Q: The target is COMM domain-containing protein 1, with this sequence: MAAELEGSKCLSGLLSGLAQDTFYGHPGITEELLRSQLYPEVSLEEFRPFLAKMKGILKSIASADMDFNQLEAFLTALTKKQGGITSEQAAVISKFWKSHKTKIRESLMNQSCWDRGLRSLSWRVDGKSQSRHSAQIHTPVAIMELEIGKSGQESEFLCLEFDEVKVNQVLKKLSEVEESISTLMQPA

The starting design is a 67-residue minibinder: SLAREMRRIIRVLRRIGRRHIRFLRRFGDGERNFRILQRIGRAAADALDIEDPPDDYFQFLQNLAQQ

A model of the two together, with the target as the first chain:
């Protein structure tokens, strides 16, 4: 491993860039961008496993929503592992998490709920006319229109068409979604 | 009738949105819970048979609780 990857000199910057990509949803944070800006003396082949390791560590901490005791125990275990992290790296990761935990949590909440909202939903049933030989055939169809957008901005409209077969398929799939929610809402 | 079934779809979608936001308020910390919420939103979009939706359409369904 290159000596630059064993130290902690650029690690705080790396963790910030990883947070932009992993938790804040910013496009354009690439592996090569992080390497070229923070570890330019390191080859991509050596940088890639290091980046994956640091990303995995951050995801583990965030996924468990660790408090200080859990964080210290987790990082200490990593300093004792073959192929883990150094104590210096553990200190940087600990400091980074403590200072960024609130922002990361808020960003994950915002991304999951509110970037674009359903502003309205309307629907109607129409007759869809078809000609076959010399007779017209009227088939009932439902049209649903979804208005999507942020408050104060122009809306985007999505139009969906349903016949009776599709409505039954949709209801079946929505039942599966509700079962998933019910499972997740049960106390552990 | 088709009208009755559409009313049921709308009712179920609104219920999913309300439960989705309630889940977020109770369990919404951390990347694991974020990924679960995104999966619920995507499943609802897939149920509507939205072909090849952009990522922001999945997030719109996560906000169904505003309805």
């Amino acid at each position: 491993m290159a000596a630059e990857l064993e130290g902690s000199k650029c690690l705080s910057g790396l963790l910030s860039g990883l947070a932009q990509d992993t938790f804040y949803g910013h496009p354009g944070i690439t592996e090569e961008l992080l390497r070229s800006q923070l570890y330019p003396e390191v080859s991509l082949e050596e940088f890639r496993p290091f980046l994956a390791k640091m990303k995995g560590i951050l995801k583990s901490i965030a996924s468990a929503d660790m408090d200080f005791n859990q964080l210290e125990a987790f990082l200490t275990a990593l300093t004792k592992k073959q192929g883990g992290i150094t104590s210096e790296q553990a200190a940087v990761i600990s400091k980074f998490w403590k200072s960024h935990k609130t922002k990361i949590r808020e960003s994950l909440m915002n991304q999951s709920c509110w970037d674009r909202g359903l502003r309205s939903l309307s629907w109607r049933v129409d007759g869809k006319s078809q000609s076959r030989h010399s007779a017209q055939i009227h088939t009932p169809v439902a049209i649903m229109e979804l208005e999507i957008g942020k408050s104060g901005q122009e809306s985007e409209f999505l139009c969906l068409e349903f016949d009776e077969v599709k409505v039954n398929q949709v209801l079946k799939k929505l039942s599966e979604v509700e079962e998933s929610i019910s499972t997740l809402m049960q106390p552990a | 009738s088709l009208a009755r079934e559409m009313r049921r779809i709308i009712r179920v979608l609104r219920r999913i949105g309300r439960r989705h936001i309630r889940f977020l308020r109770r369990f919404g910390d951390g990347e694991r819970n974020f990924r679960i919420l995104q999966r619920i939103g995507r499943a609802a979009a897939d149920a509507l048979d939205i072909e090849d939706p952009p990522d922001d359409y999945f997030q719109f369904l996560q906000n169904l609780a505003q309805q």

Where do the two meet?

A: The binder has three helices. The first lies against target strand residues such as W123 and M144 and follows a target helix through V167, L174 and I181. The second flanks that same target helix, and the third sits by target L118. Structures and outcomes alike are computed predictions, with nothing measured in a lab. Each mutant is compared with the template, meaning the best design so far.

Q: What does N63V do in the binder's third helix?

A: It scores level with the template. The asparagine only grazes target G117, and valine makes no lasting contact, so there seems little to lose.

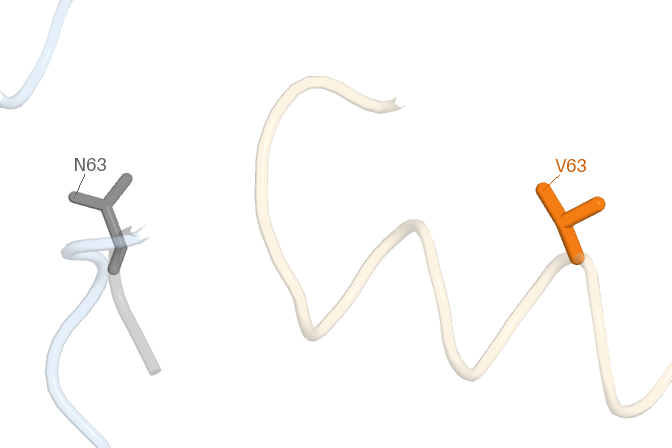
N63V with the old binder overlaid on the new pose, the old side chain gray and the new one orange; target residues, otherwise blue, are too distant to appear. In every panel, a dashed line is a polar contact in that particular model; the discussion ignores those that don't recur across predictions.

Q: And F60W, in the same helix?

A: Predicted affinity is essentially unchanged. Phenylalanine rests against target L118 and L146, whereas tryptophan keeps only L118. Binder Q67 gains a hydrogen bond to the backbone of target R119, which may offset the loss.

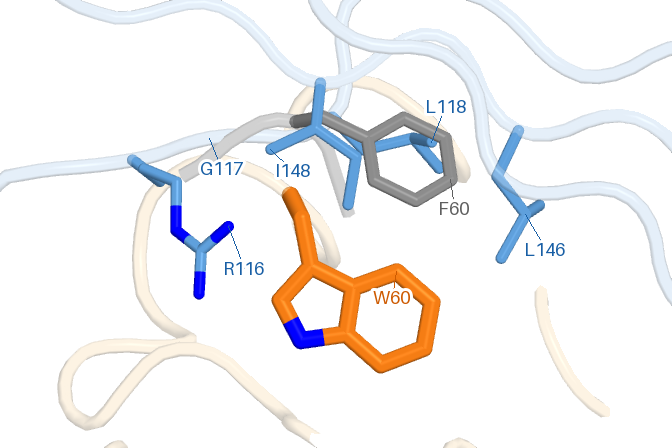
F60W beside target L118, L146 and I148.

Q: What about L64V, one turn along?

A: It scores about the same. Leucine sits against target L118, while the shorter valine only brushes L118 and L121, suggesting that close packing here is dispensable.

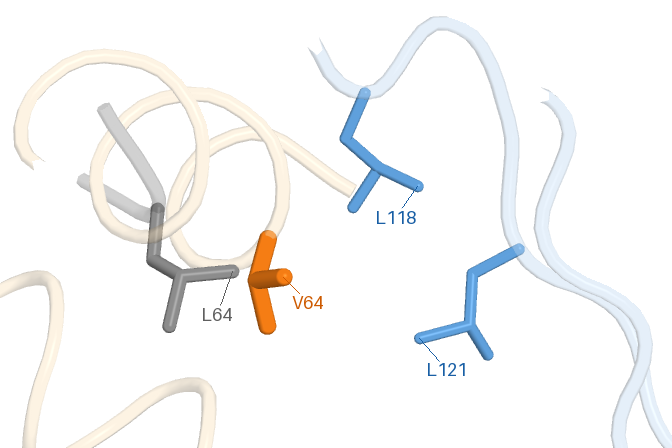
L64V with target L118 and L121, the old binder overlaid on the new pose.

Q: How does I9W fare in the first helix?

A: Predicted binding is weaker. Isoleucine nestles among target V167, V170 and L171. The mutant cannot be placed reliably, so its contacts are unknown, but tryptophan is probably too bulky for this hydrophobic patch.

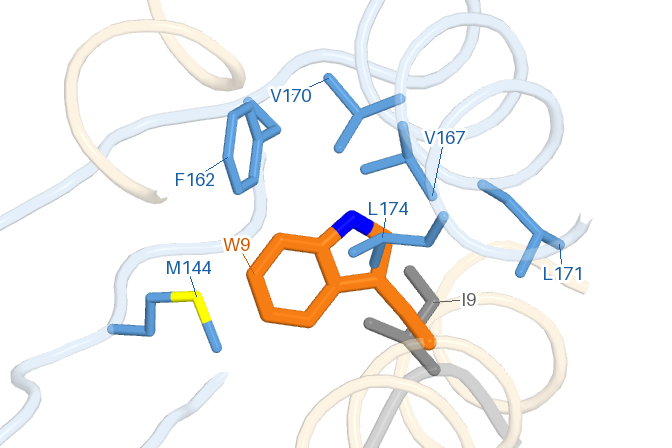
I9W among target F162, V167, V170 and L171.

Q: What about D29W, in the loop after that helix?

A: Predicted affinity holds steady. Aspartate has no regular partner, whereas tryptophan lies against target R105, L108, M109 and S112, and its backbone hydrogen-bonds to target D65. Extra contacts need not bring a predicted gain.

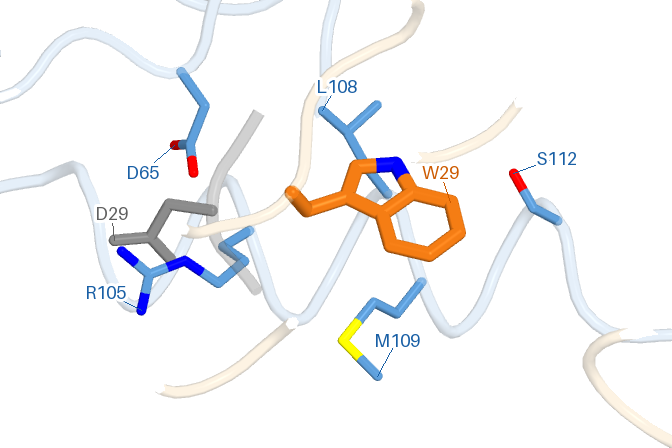
D29W with target D65, R105, L108, M109 and S112.

Q: What happens with F34R in the second helix?

A: Predicted affinity increases, and this mutant becomes the template. Phenylalanine touches target L108, while arginine has no lasting contact. The binder shifts, bringing its L48 against target F162. The benefit may come from that repositioning, with arginine well suited to facing water.

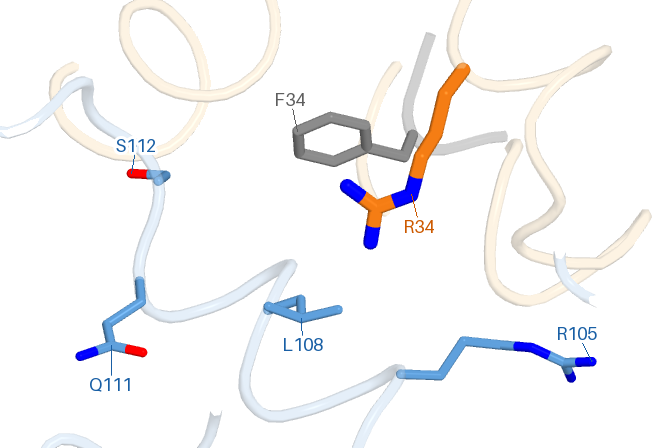
F34R with target R105, L108, Q111 and S112.

Q: And P54N, in the loop before the third helix?

A: It scores on a par with the template. Neither residue holds on to the target. Contacts appear elsewhere, including binder Q38 and D56 against target W114, without a net benefit.

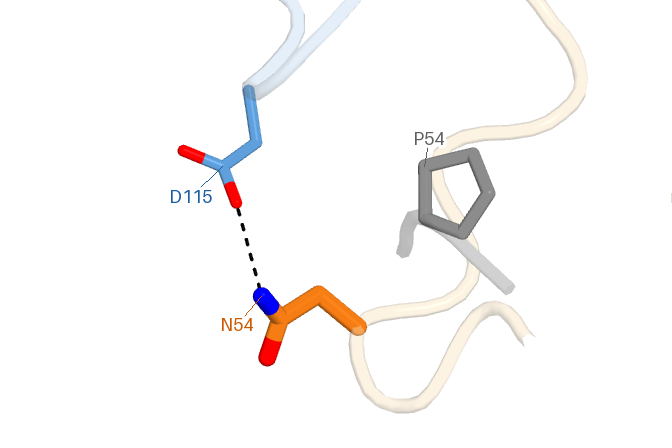
P54N near target D115, the old binder overlaid on the new pose.

Q: What does Q59A do in the third helix?

A: Predicted binding stays much the same. Glutamine skims target W114 and alanine skims target C113 and R116, so this position looks peripheral.

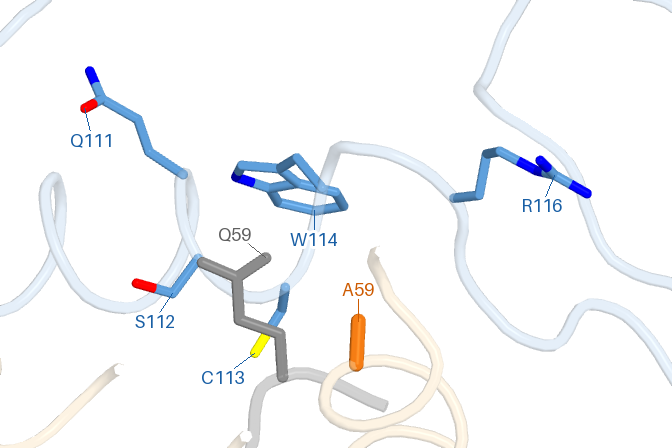
Q59A near target C113, W114 and R116.

Q: How about V12W in the first helix?

A: This substitution is predicted to diminish binding. Valine rests on target L174, and tryptophan also reaches S175 and E178. However, binder I16 loses contact with target E178, and binder F23 with target L184. The rigid ring may prop the helix away from the target.

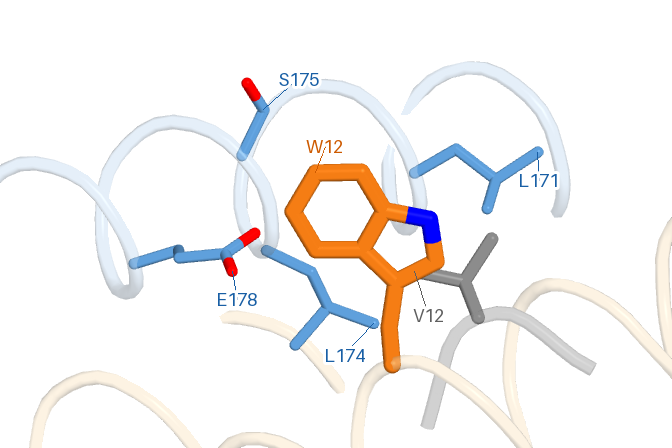
V12W against target L171, L174, S175 and E178.

Q: What of D55L, in the loop before the third helix?

A: Predicted binding is stronger, so the template becomes F34R+D55L. Aspartate has no stable contact, but leucine settles against target R116 and I148. As the binder shifts, its D56 forms a backbone hydrogen bond with target R116 and its F60 meets target L118. A nonpolar side chain plausibly anchors the loop.

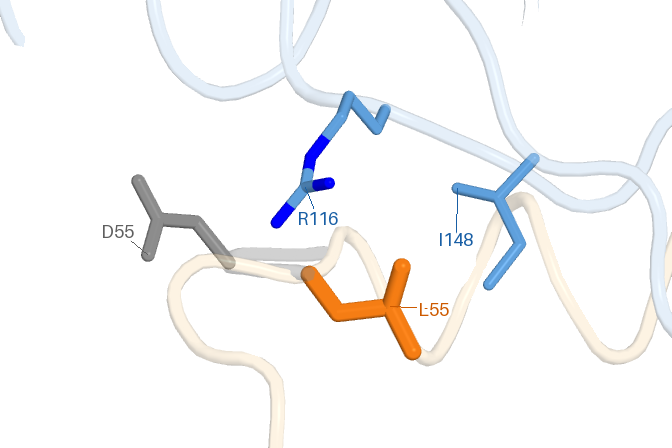
D55L with target R116 and I148, the old binder overlaid on the new pose.

Q: And A44I in the second helix?

A: It scores below the template. Both residues only graze target L174 and V177, but the binder moves. Although its I16 gains target I181, its F23, R26 and L48 lose their contacts with target L184, M185 and F162, respectively. The branched side chain may disturb how the helices sit together.

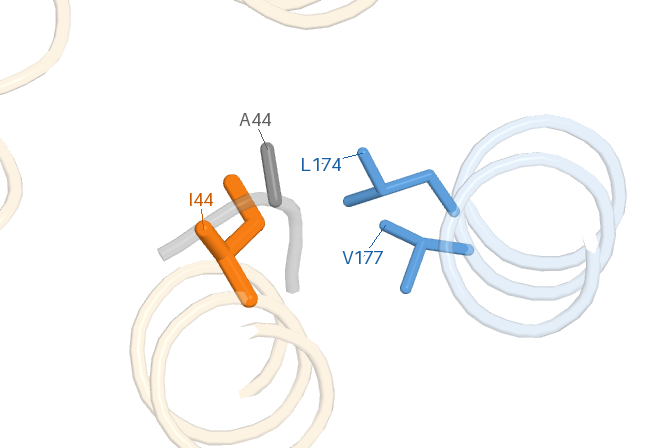
A44I beside target L174 and V177.

Q: What does P54R do in the loop that follows?

A: It is predicted to boost binding, making the template F34R+P54R+D55L. Proline only brushes target D115 and R116. Arginine forms backbone-to-backbone hydrogen bonds with both and lies against R116, though binder D49 stops packing against target K166. Proline lacks a backbone NH, so replacing it may allow this pairing. Asparagine brings no such gain, but its template lacks D55L, which may help position the loop.

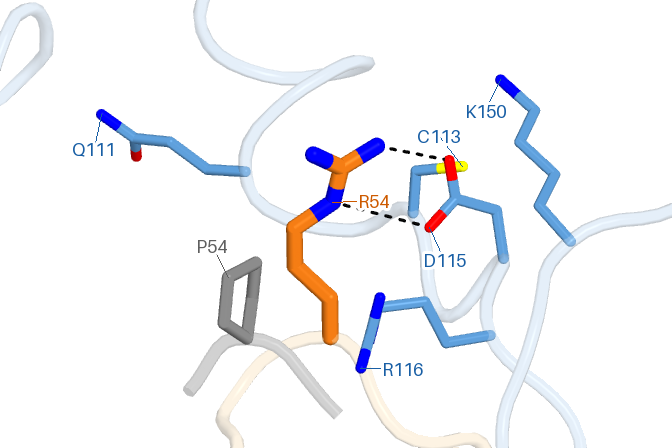
P54R with target C113, D115, R116 and K150.

Q: How does E31P fare, early in the second helix?

A: There is no appreciable change in predicted affinity. Glutamate has no lasting contact, while proline touches target R105 and M109. The first turn of a helix often accepts proline, which may explain the tolerance.

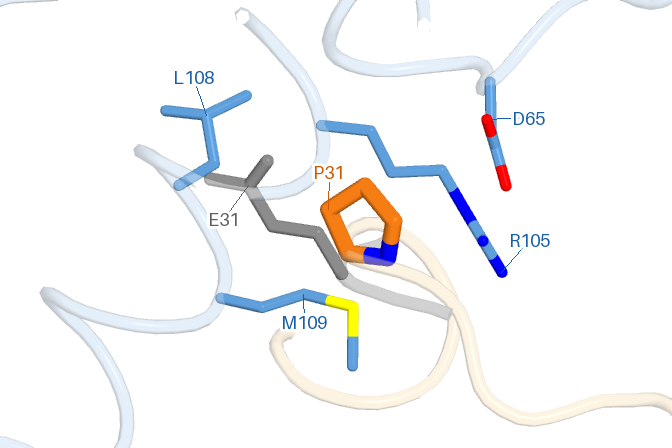
E31P near target R105 and M109, the old binder overlaid on the new pose.

Q: What about reversing a loop charge with R54D?

A: It scores about even with the template, which keeps R54. The backbone hydrogen bonds give way to faint contact with target D115 and R116. Neither those bonds nor the positive charge therefore seems essential, and contacts do not fully explain this position.

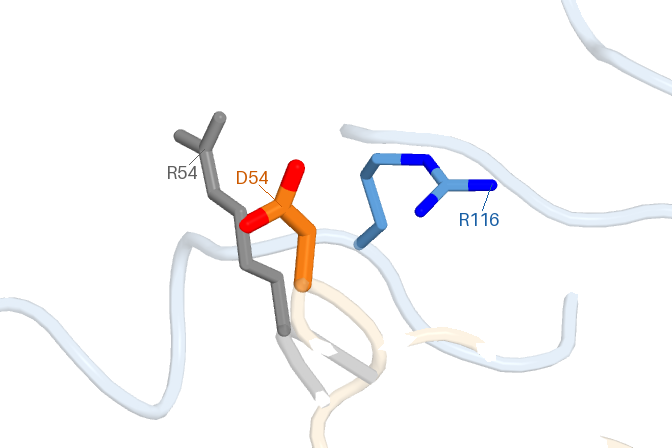
R54D beside target R116, the old binder overlaid on the new pose.

Q: And R15P, midway along the first helix?

A: Predicted affinity decreases sharply. Arginine lies against target E178 and forms a salt bridge with it, while the mutant has no reliable placement. Proline cannot form that bridge and probably disrupts the helix too.

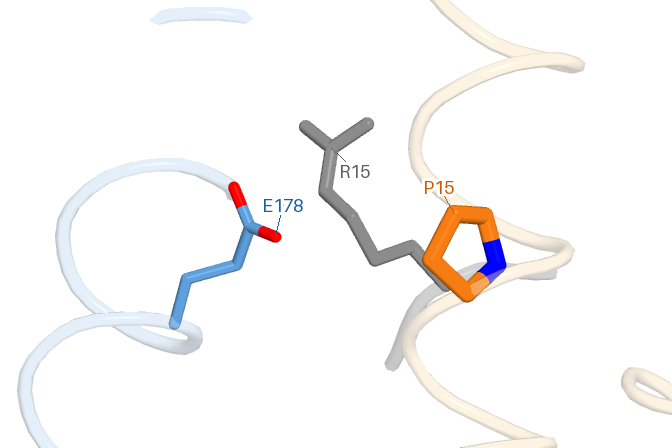
R15P overlaid on the earlier design's pose, with target E178.

Q: What does R15N do at the same position?

A: Predicted binding is about equal to the template's. Asparagine gives up the salt bridge and scarcely reaches target E178. That points to helix distortion as the likelier cause of proline's penalty.

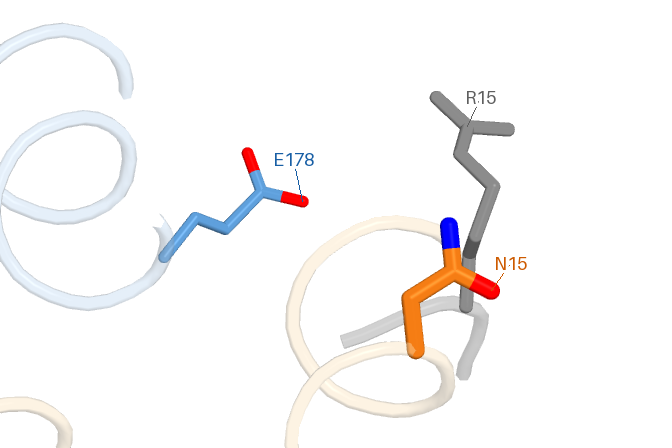
R15N beside target E178.

Q: How about A47Q in the second helix?

A: Predicted affinity decreases. Alanine fits against target K173 and L174. Glutamine keeps K173 and hydrogen-bonds to it but loses L174, while binder I36 and I40 gain contacts with target L184 and S180. The close fit of a small side chain seems to matter more than these additions.

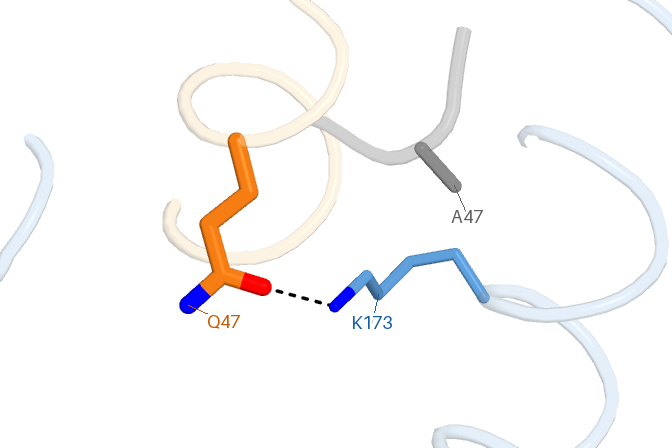
A47Q with target K173, the old binder overlaid on the new pose.

Q: And V12K in the first helix?

A: It scores roughly level, and the template keeps valine. Valine touches target L174 and E178. Lysine keeps both and adds target L171, a hydrogen bond to S175 and a salt bridge with E178. Losses elsewhere, including binder I10 against target L121, may cancel the gains. Lysine's flexibility could explain why it is tolerated where tryptophan is not.

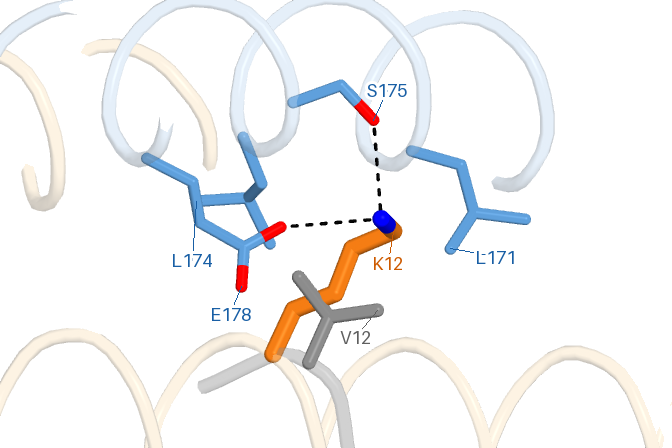
V12K against target L171, L174, S175 and E178.

Q: Which design comes out best overall?

A: F34R+P54R+D55L scores far above the starting design, and its interface is predicted with confidence. Its sequence is: SLAREMRRIIRVLRRIGRRHIRFLRRFGDGERNRRILQRIGRAAADALDIEDPRLDYFQFLQNLAQQ

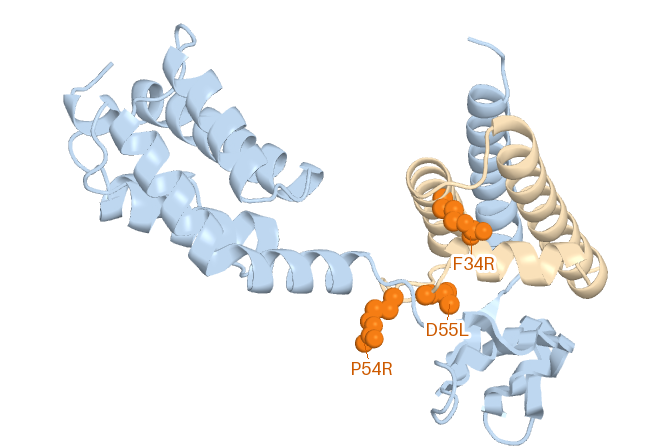
The whole final complex, with the target pale blue, the binder pale orange and the side chains of F34R+P54R+D55L as orange spheres.

Q: What does this target want from a binder?

A: The predictions favor an unbroken first helix with a hydrophobic face: binder L2 and M6 on the target's strands, and I9, V12, L13, I16 and F23 along its helix. Binder L48, I50 and F60 add nonpolar contacts with the strands, while alanine suits positions 44 and 47.

They also favor arginine over phenylalanine at binder position 34, and leucine at 55, against target I148. With that leucine present, arginine at 54 is preferred to proline, and aspartate does about as well as arginine. The salt bridge from binder position 15 appears optional. The substitutions to avoid, as modelled, are tryptophan at 9 or 12, added bulk at 44 or 47 and, above all, proline in the middle of the first helix.